Substitutions in an antibody Fv against an Acidobacteriota periplasmic binding protein

The starting design was an antibody Fv that lay across helices, strands and loops of its target, a periplasmic binding protein domain-containing protein from an Acidobacteriota bacterium. All structures and outcomes here came from computation, and none was measured by experiment.

The target sequence, possibly one domain of the protein: MICRMKRLRVVVSLITQDNDFQVEQAAAAEDAARKLGVDVEILYADSDSIQQSQQVLSFVKAKPESRPDGIILEPVGGPALPQVARAAVAENIAWVVLNRDIGYVKELRNKFSAPFFL

The starting design: VH: EVQLVESGGDLVKPGGSLKLSCAASRFWFIVSKMSWVRQTPDKRLEWVATIKSIKLNTYYPDSVKGRFTISRDNAKNTLYLQMSSLRSEDTAMYYCARIYHLSFDYWGQGTSVTVSS VL: DVVMTQTPLSLPVSLGDQASISCRSSQSLLNSEGVNYFHWYLQKPGQSPKVLMYKASYRASGVSDRFSGSGSGTDFTLKISRVEAEDLGVYFCSQSLNNTYTFGAGTKLELK

Predicted starting complex, target first:
């Protein structure tokens, strides 16, 4: 009998699917999620930082039962959505930023217990 | 698993109008790009309309442009297709589909539209 | 308009056979960044279509590794290493360039 534990739900927000590096990145994320028993959904910002912010913010503003357990972000632009990050961590959504060392990571780790990664 | 349920298919006369609905569940509809695809009686597949999430841009092939309008109600997790000026060649099974990785990864069971005199 | 041409239109097989289905596009589906805007779908008898392969060579979730997709640009191939009964149905190729979509006419995989 399979033990029925709540599967973690993770959103991976990527820049685009218009190049083979990003396509391979998405495929690797889905393969890793499968092996770990995690539900993943990949979002593509189409290289638009405003679209990325709006996509991610829609999860943070969702009803608690509709929120992901974590968001992994590859940011389109420089600041990597600091206000959305704050809102997400305040709602106990894990927040991971790829390919950036972001100043607000230290601030949010000091204020909240939610995990951050680079 | 993604769930898509179409409804509203009917028998209509040429020149008539019909509105299809698709109820979506078990995925994040509000961030998902959505489409209608039809299968004609000869079993060929034909894309009908697409609506993006967030910015809500719409796209149509020339065969239906100006006659069909795709729309969505994110509060109700529902996709719509308003069809007008219907022709006999619009006779098909109409599927609601999600776009993921540039493909139609999940399709509903379809709703049947017949346009005949 | 991008025209998709599948061959063969009917492919009779015995269970356990290797099967190969080809699709040709009237335009290159490969963008400047190395992505093929090409996909395969399977419609089993009495069912809706389902995605099988996306971006030419990536298997959709739950698809057996008996399926492999190859090709680039204008010529694409789907291979099944060992046909099982659950593989029977109609296979469609498609393109997704520029927010437009067209499909091949289908290849019916059926028992001899």
């Amino acid at each position: 009998m399979i033990c029925r534990m709540k599967r973690l739900r993770v959103v991976v927000s990527l820049i685009t699917q218009d190049n083979d590096f990003q396509v391979e990145q998405a495929a690797a994320a889905e393969d890793a999620a499968r092996k770990l028993g995690v539900d993943v959904e990949i979002l593509y910002a189409d290289s638009d930082s405003i679209q990325q912010s709006q996509q991610v913010l829609s999860f943070v503003k969702a009803k608690p039962e509709s929120r992901p357990d974590g968001i992994i972000l590859e940011p389109v632009g420089g600041p990597a959505l600091p206000q959305v990050a704050r809102a997400a961590v305040a709602e106990n959504i894990a927040w991971v930023v790829l390919n950036r060392d972001i100043g607000y990571v230290k601030e949010l780790r000091n204020k909240f217990s939610a995990p951050f990664f680079l | 698993e993604v769930q898509l349920v179409e409804s509203g298919g009917d028998l209509v006369k040429p020149g008539g109008s019909l509105k299809l609905s698709c109820a979506a569940s078990r995925f994040w509809f509000i961030v998902s790009k959505m489409s209608w695809v039809r299968q004609t009686p000869d079993k060929r597949l034909e894309w009908v309309a697409t609506i993006k999430s967030i910015k809500l841009n719409t796209y149509y092939p020339d065969s239906v442009k100006g006659r069909f309008t795709i729309s969505r109600d994110n509060a109700k997790n529902t996709l719509y297709l308003q069809m007008s000026s219907l022709r006999s060649e619009d006779t098909a099974m109409y599927y609601c589909a999600r776009i993921y990785h540039l493909s139609f990864d999940y399709w509903g069971q379809g709703t049947s539209v017949t346009v005949s005199s | 308009d991008v025209v998709m041409t599948q061959t063969p239109l009917s492919l009779p097989v015995s269970l356990g056979d290797q099967a190969s289905i080809s699709c040709r596009s009237s335009q290159s589906l490969l963008n400047s960044e190395g992505v093929n805007y090409f996909h395969w779908y399977l419609q089993k008898p009495g069912q809706s279509p389902k995605v099988l392969m996306y971006k030419a060579s990536y298997r959709a979730s739950g698809v057996s590794d008996r399926f492999s997709g190859s090709g680039s640009g204008t010529d694409f191939t789907l291979k099944i290493s060992r046909v099982e009964a659950e593989d029977l149905g109609v296979y469609f190729c498609s393109q997704s360039l520029n927010n437009t979509y067209t499909f091949g006419a289908g290849t019916k995989l059926e028992l001899k």

Numbering runs sequentially along each chain, and binder residues are marked HC for the heavy chain or LC for the light. HC CDR1 covered a largely hydrophobic patch around target L43 and F59, HC CDR2 reached target D48, Q54 and Q55, and HC CDR3 lay along the strand from target E41 to Y44. The LC met the target loop from Q17 to N19 and the helix after it. Each mutant was built on the working design, the best so far, and compared with it.

The first mutant was HC I54->L/LC Y54->S. HC I54, in CDR2, rested against target Q54 and Q55, while LC Y54, a framework residue, hydrogen-bonded to target E30. The pair was predicted to weaken affinity greatly. The leucine kept both glutamine contacts, but the serine made no lasting contact, and neighbouring LC K55 lost its hydrogen bond to target Q17. That suggested the missing tyrosine was the trouble, although the substitutions were not separated.

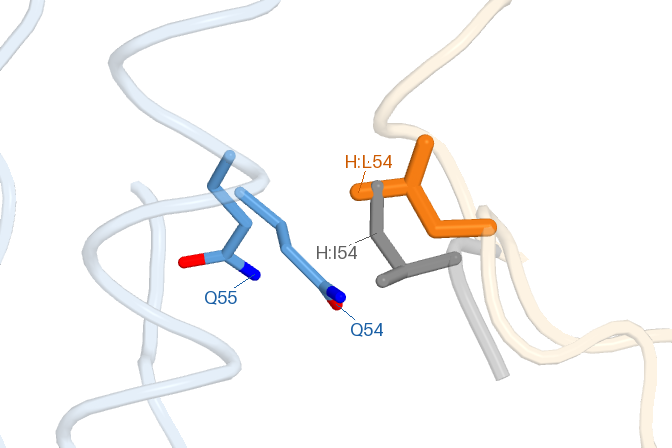
HC I54->L beside target Q54 and Q55, with the old side chain gray, the new one orange and target residues blue. Only one of the repeated predictions is pictured each time, with dashes for its possible hydrogen bonds; the text counts only contacts that most of the models share.

HC V31->M changed a CDR1 valine that nestled among target L43, Q55 and F59. With methionine, the binder was expected to bind far less tightly. The complex could no longer be modelled reliably, so there were no new contacts to read. The longer side chain probably overfilled a space that suited valine.

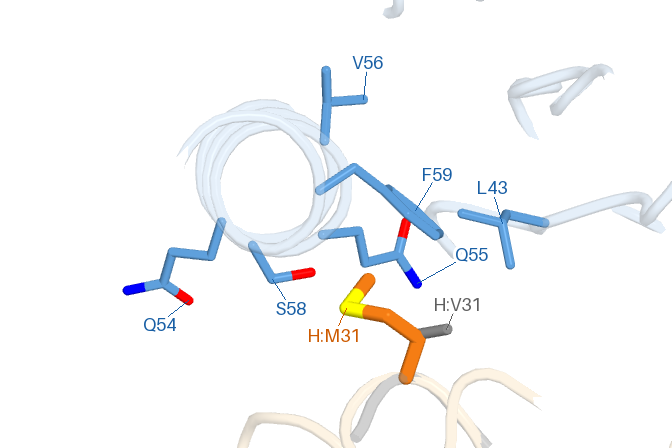
HC V31->M laid onto the earlier pose, near target L43, Q55 and F59.

LC Y37->R replaced a CDR1 tyrosine that hydrogen-bonded to target D18. This binder was predicted to outbind the starting design, and it became the working design. The arginine held no consistent contact with the target, so the contacts did not explain the gain. A positive charge near the acidic D18 may have helped at a distance.

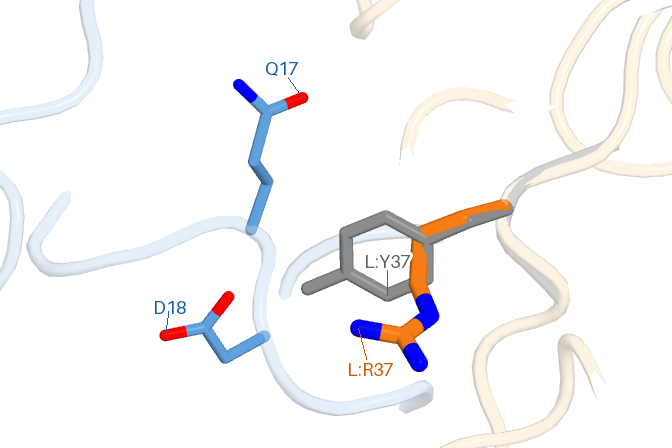
LC Y37->R with target Q17 and D18.

HC V31->S put a small polar residue in place of the valine against target L43, Q55 and F59. The modelled outcome was a much looser binder. No dependable placement emerged. Serine would leave hydrophobic surface poorly covered, and taken with methionine, it suggested that this site needed both the size and the nonpolar character of valine.

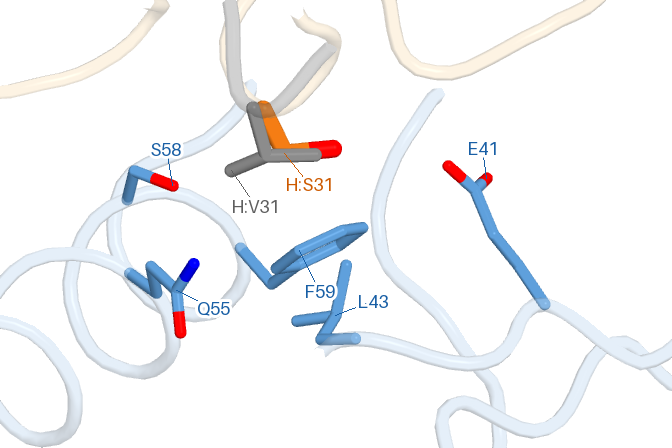
HC V31->S with target L43, Q55 and F59.

HC Y100->W altered a CDR3 tyrosine that lay against target I42 and hydrogen-bonded to its backbone and to target E30. The substitution was predicted to reduce affinity sharply. The binding arrangement became uncertain. Tryptophan is bulkier and has no hydroxyl, so it probably could not reproduce the tyrosine's fit between helix and strand.

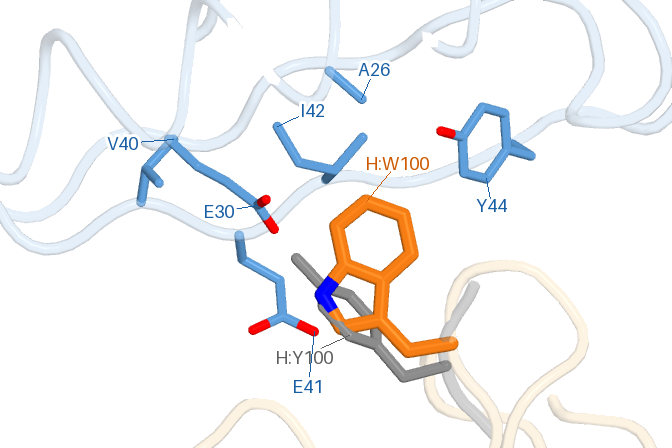
HC Y100->W among target E30, E41, I42 and Y44.

LC Y58->N came next. This CDR2 tyrosine lay over target V23, E24 and A27 on a helix face and hydrogen-bonded to E24. With asparagine, the binder was expected to bind less tightly. The new side chain only grazed V23, and it was presumably too short and polar to cover the helix as the ring had.

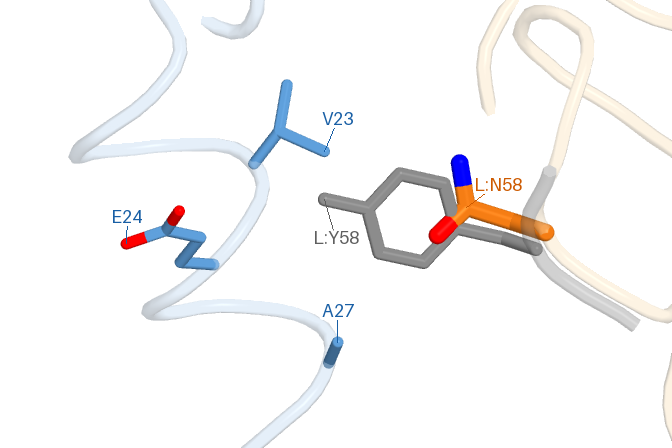
LC Y58->N opposite target V23, E24 and A27.

LC N31->S/LC R37->K changed two CDR1 positions. The asparagine hydrogen-bonded to the backbone of target D18, and the arginine had no regular partner. The double mutant was predicted to outperform the working design and took its place. The serine kept the backbone bond and also nestled against D18, while the lysine formed a salt bridge with it. HC H101 lost its hydrogen bond and packing with target Y44. A closer grip on D18 plausibly outweighed that loss, but neither substitution could be credited alone.

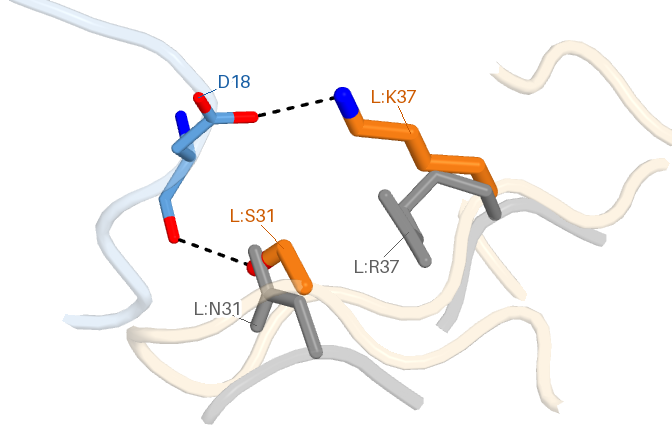
LC N31->S/LC R37->K around target D18.

HC W28->Y/HC H101->L touched both CDR1 and CDR3. The tryptophan spread across target R9, V11, E41, F59 and P68 and hydrogen-bonded to the backbone of S66. The histidine leaned on target E30 and I42 and hydrogen-bonded to E30. The prediction was for far looser binding. The model gave no trustworthy docking. Tyrosine offers less surface than tryptophan, and leucine cannot donate a side-chain hydrogen bond, so either or both could have been responsible.

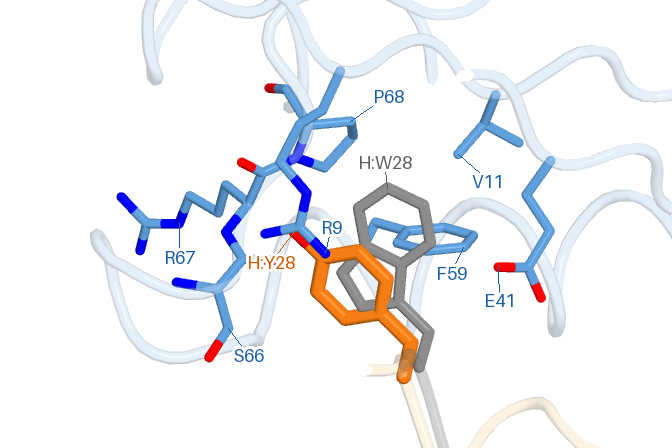
HC W28->Y laid onto the earlier pose, with target R9, V11, E41, F59, S66 and P68.

HC Y100->F removed only the hydroxyl from the tyrosine that touched target E41 and I42 and hydrogen-bonded to E30 and the I42 backbone. This was predicted to weaken affinity severely. As with tryptophan, the Fv could not be placed with any certainty. Both replacements were aromatic and both lacked the hydroxyl, which pointed to its hydrogen bonding as the likely requirement.

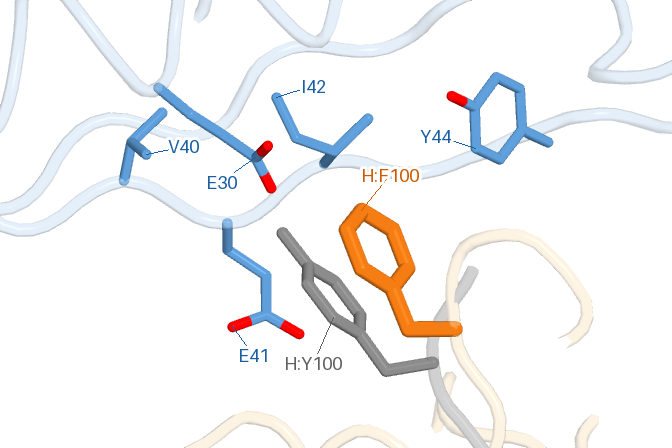
HC Y100->F with target E30, E41, I42 and Y44.

HC I54->T/LC E33->S changed the isoleucine against target Q54 and Q55, along with an LC CDR1 glutamate that touched target N19 and made a backbone-to-backbone hydrogen bond with D20. With these, the binder was expected to bind less tightly. The serine preserved the glutamate's contacts, but the threonine merely brushed Q54. Elsewhere, LC S31 lost its packing against target D18, and HC H101 regained target Y44. Reduced coverage of the glutamines was a plausible cause, though it was not isolated.

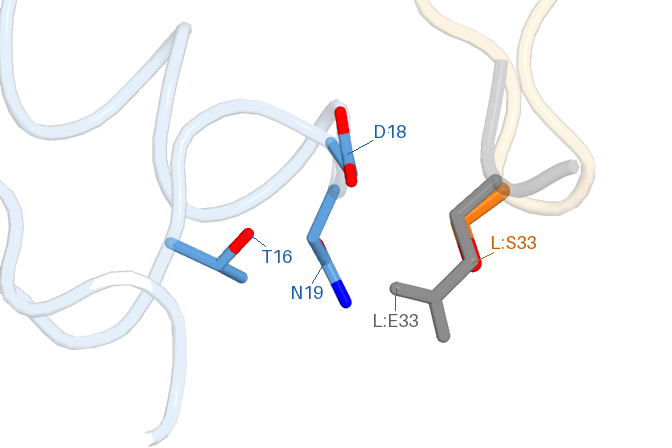
LC E33->S with target T16, D18 and N19.

LC E33->K reversed the charge of that same glutamate beside target N19 and D20. This binder was predicted to roughly match the working design, and it was not carried forward. The lysine kept the N19 contact and the backbone bond, and HC H101 again reached target Y44. Charge probably mattered little because the hydrogen bond here belonged to the main chain.

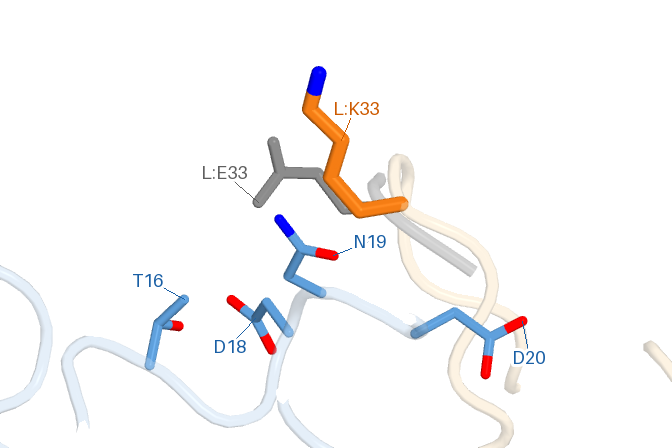
LC E33->K with target T16, D18, N19 and D20.

HC I54->G/LC S31->K removed the side chain resting on target Q54 and Q55 and lengthened the one hydrogen-bonded to the target D18 backbone. The computed result was a much looser binder. Neither new residue stayed in touch with the target. HC K55 also lost its salt bridge to target D48, and LC V35 left target V23, although HC H101 recovered target Y44. Glycine may have loosened HC CDR2, and lysine may have been too large for its site, but their shares were unresolved.

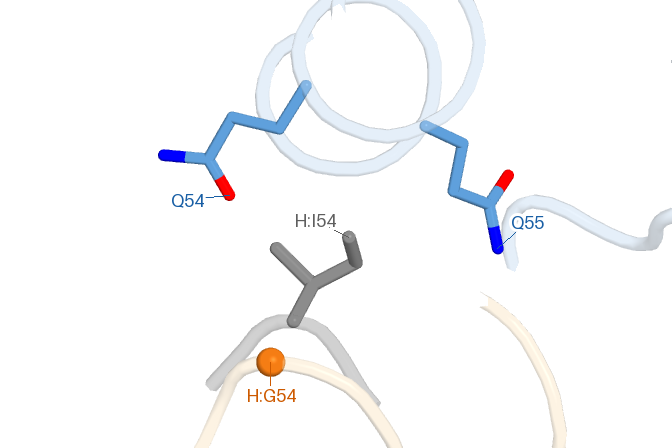
HC I54->G with target Q54 and Q55.

LC Y54->P replaced the framework tyrosine, which by then made only a glancing contact with target E30. The substitution was predicted to lower affinity steeply. Proline did not engage the target, and LC K55 lost both its hydrogen bond and its packing with target Q17. That bond had also vanished in the serine-containing mutant, so the tyrosine probably helped position its neighbour. Proline may have strained the backbone as well.

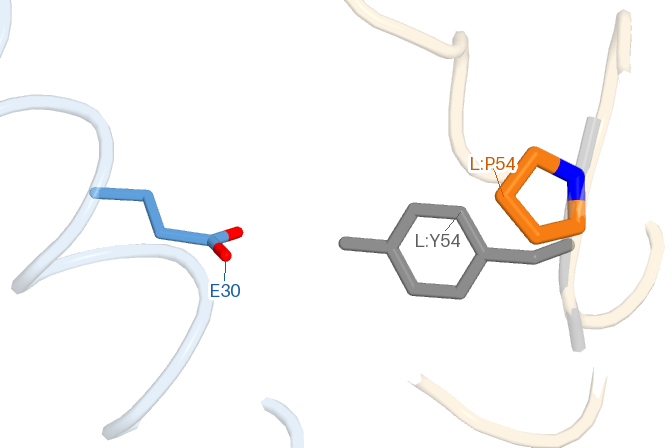
LC Y54->P near target E30.

HC R98->D changed a CDR3 arginine that formed a salt bridge with target E41. With aspartate, the binder was expected to bind much less tightly. The new residue found no stable partner. The likely reason was that a shorter, negative side chain both gave up the bridge and risked repelling the glutamate.

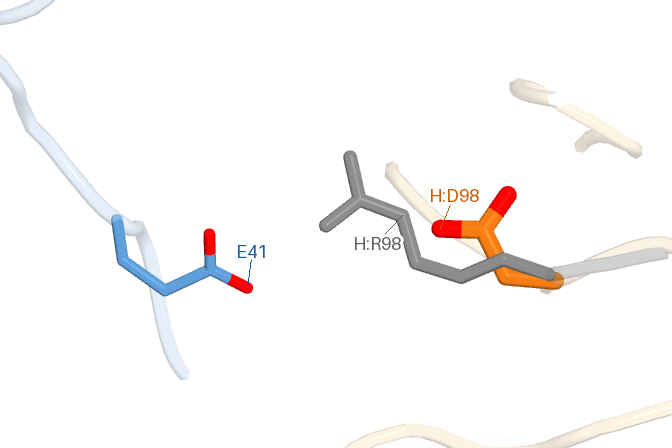
HC R98->D opposite target E41.

LC E33->Q neutralized the glutamate that touched target N19 and bonded through its backbone to D20. This binder was predicted to bind about as well as the working design, which was retained. Glutamine kept those contacts and added a hydrogen bond to N19. That bond apparently bought little, perhaps because water could satisfy the same groups.

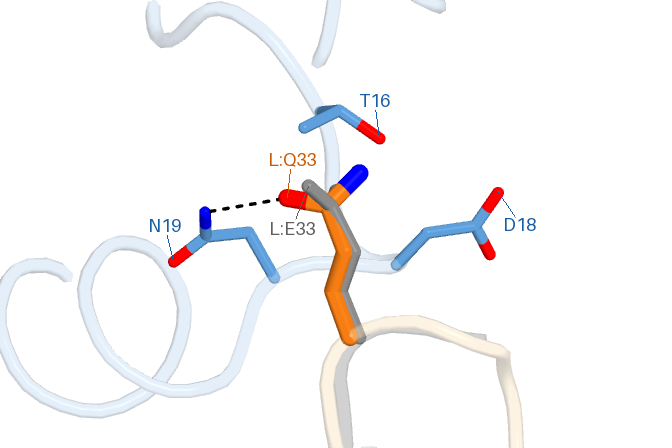
LC E33->Q with target T16, D18 and N19.

HC K33->D reversed the charge of a CDR1 lysine that had no persistent contact with the target. The modelled outcome was a tighter binder, and it became the working design. The aspartate made no such contact either, so the contacts left the gain unexplained. An effect on loop shape or on nearby charges within the Fv was possible.

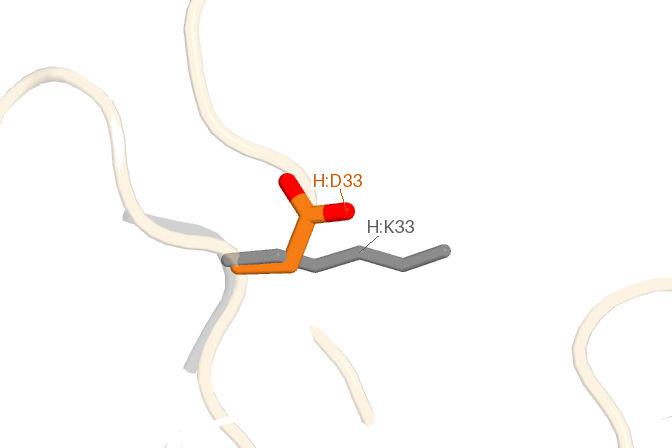
HC K33->D, with no target residue close enough to be drawn.

The best design overall differed from the start by HC K33->D/LC N31->S/LC Y37->K. It was predicted to bind far more tightly than the starting design, with a confidently modelled interface.

Its sequence: VH: EVQLVESGGDLVKPGGSLKLSCAASRFWFIVSDMSWVRQTPDKRLEWVATIKSIKLNTYYPDSVKGRFTISRDNAKNTLYLQMSSLRSEDTAMYYCARIYHLSFDYWGQGTSVTVSS VL: DVVMTQTPLSLPVSLGDQASISCRSSQSLLSSEGVNKFHWYLQKPGQSPKVLMYKASYRASGVSDRFSGSGSGTDFTLKISRVEAEDLGVYFCSQSLNNTYTFGAGTKLELK

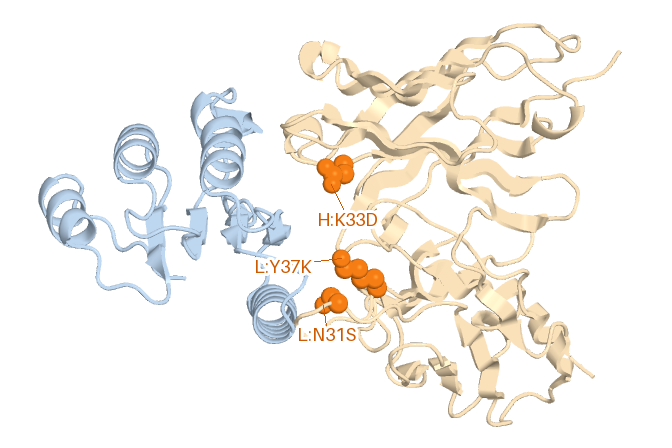
The whole final complex, with the target pale blue, the binder pale orange and side chains that differ from the start as orange spheres.

For this target, the predictions favored a compact hydrophobic valine at HC 31 against target L43 and F59, a positive arginine at HC 98 for target E41, and a tyrosine with its hydroxyl at HC 100 between target E30 and I42. They also favored tyrosines at LC 54, apparently supporting LC K55, and at LC 58, covering the target helix. Around target D18, the preferred combination was a small serine at LC 31 with a lysine at LC 37. Aspartate was preferred to lysine at HC 33, for unclear reasons. HC W28, I54 and H101 also carried the interface and seemed worth keeping, although they were changed only in pairs. LC 33 accepted negative, neutral or positive side chains. The changes to avoid were a longer or more polar residue at HC 31, loss of the HC Y100 hydroxyl, smaller replacements for the two LC tyrosines, and an acid facing target E41.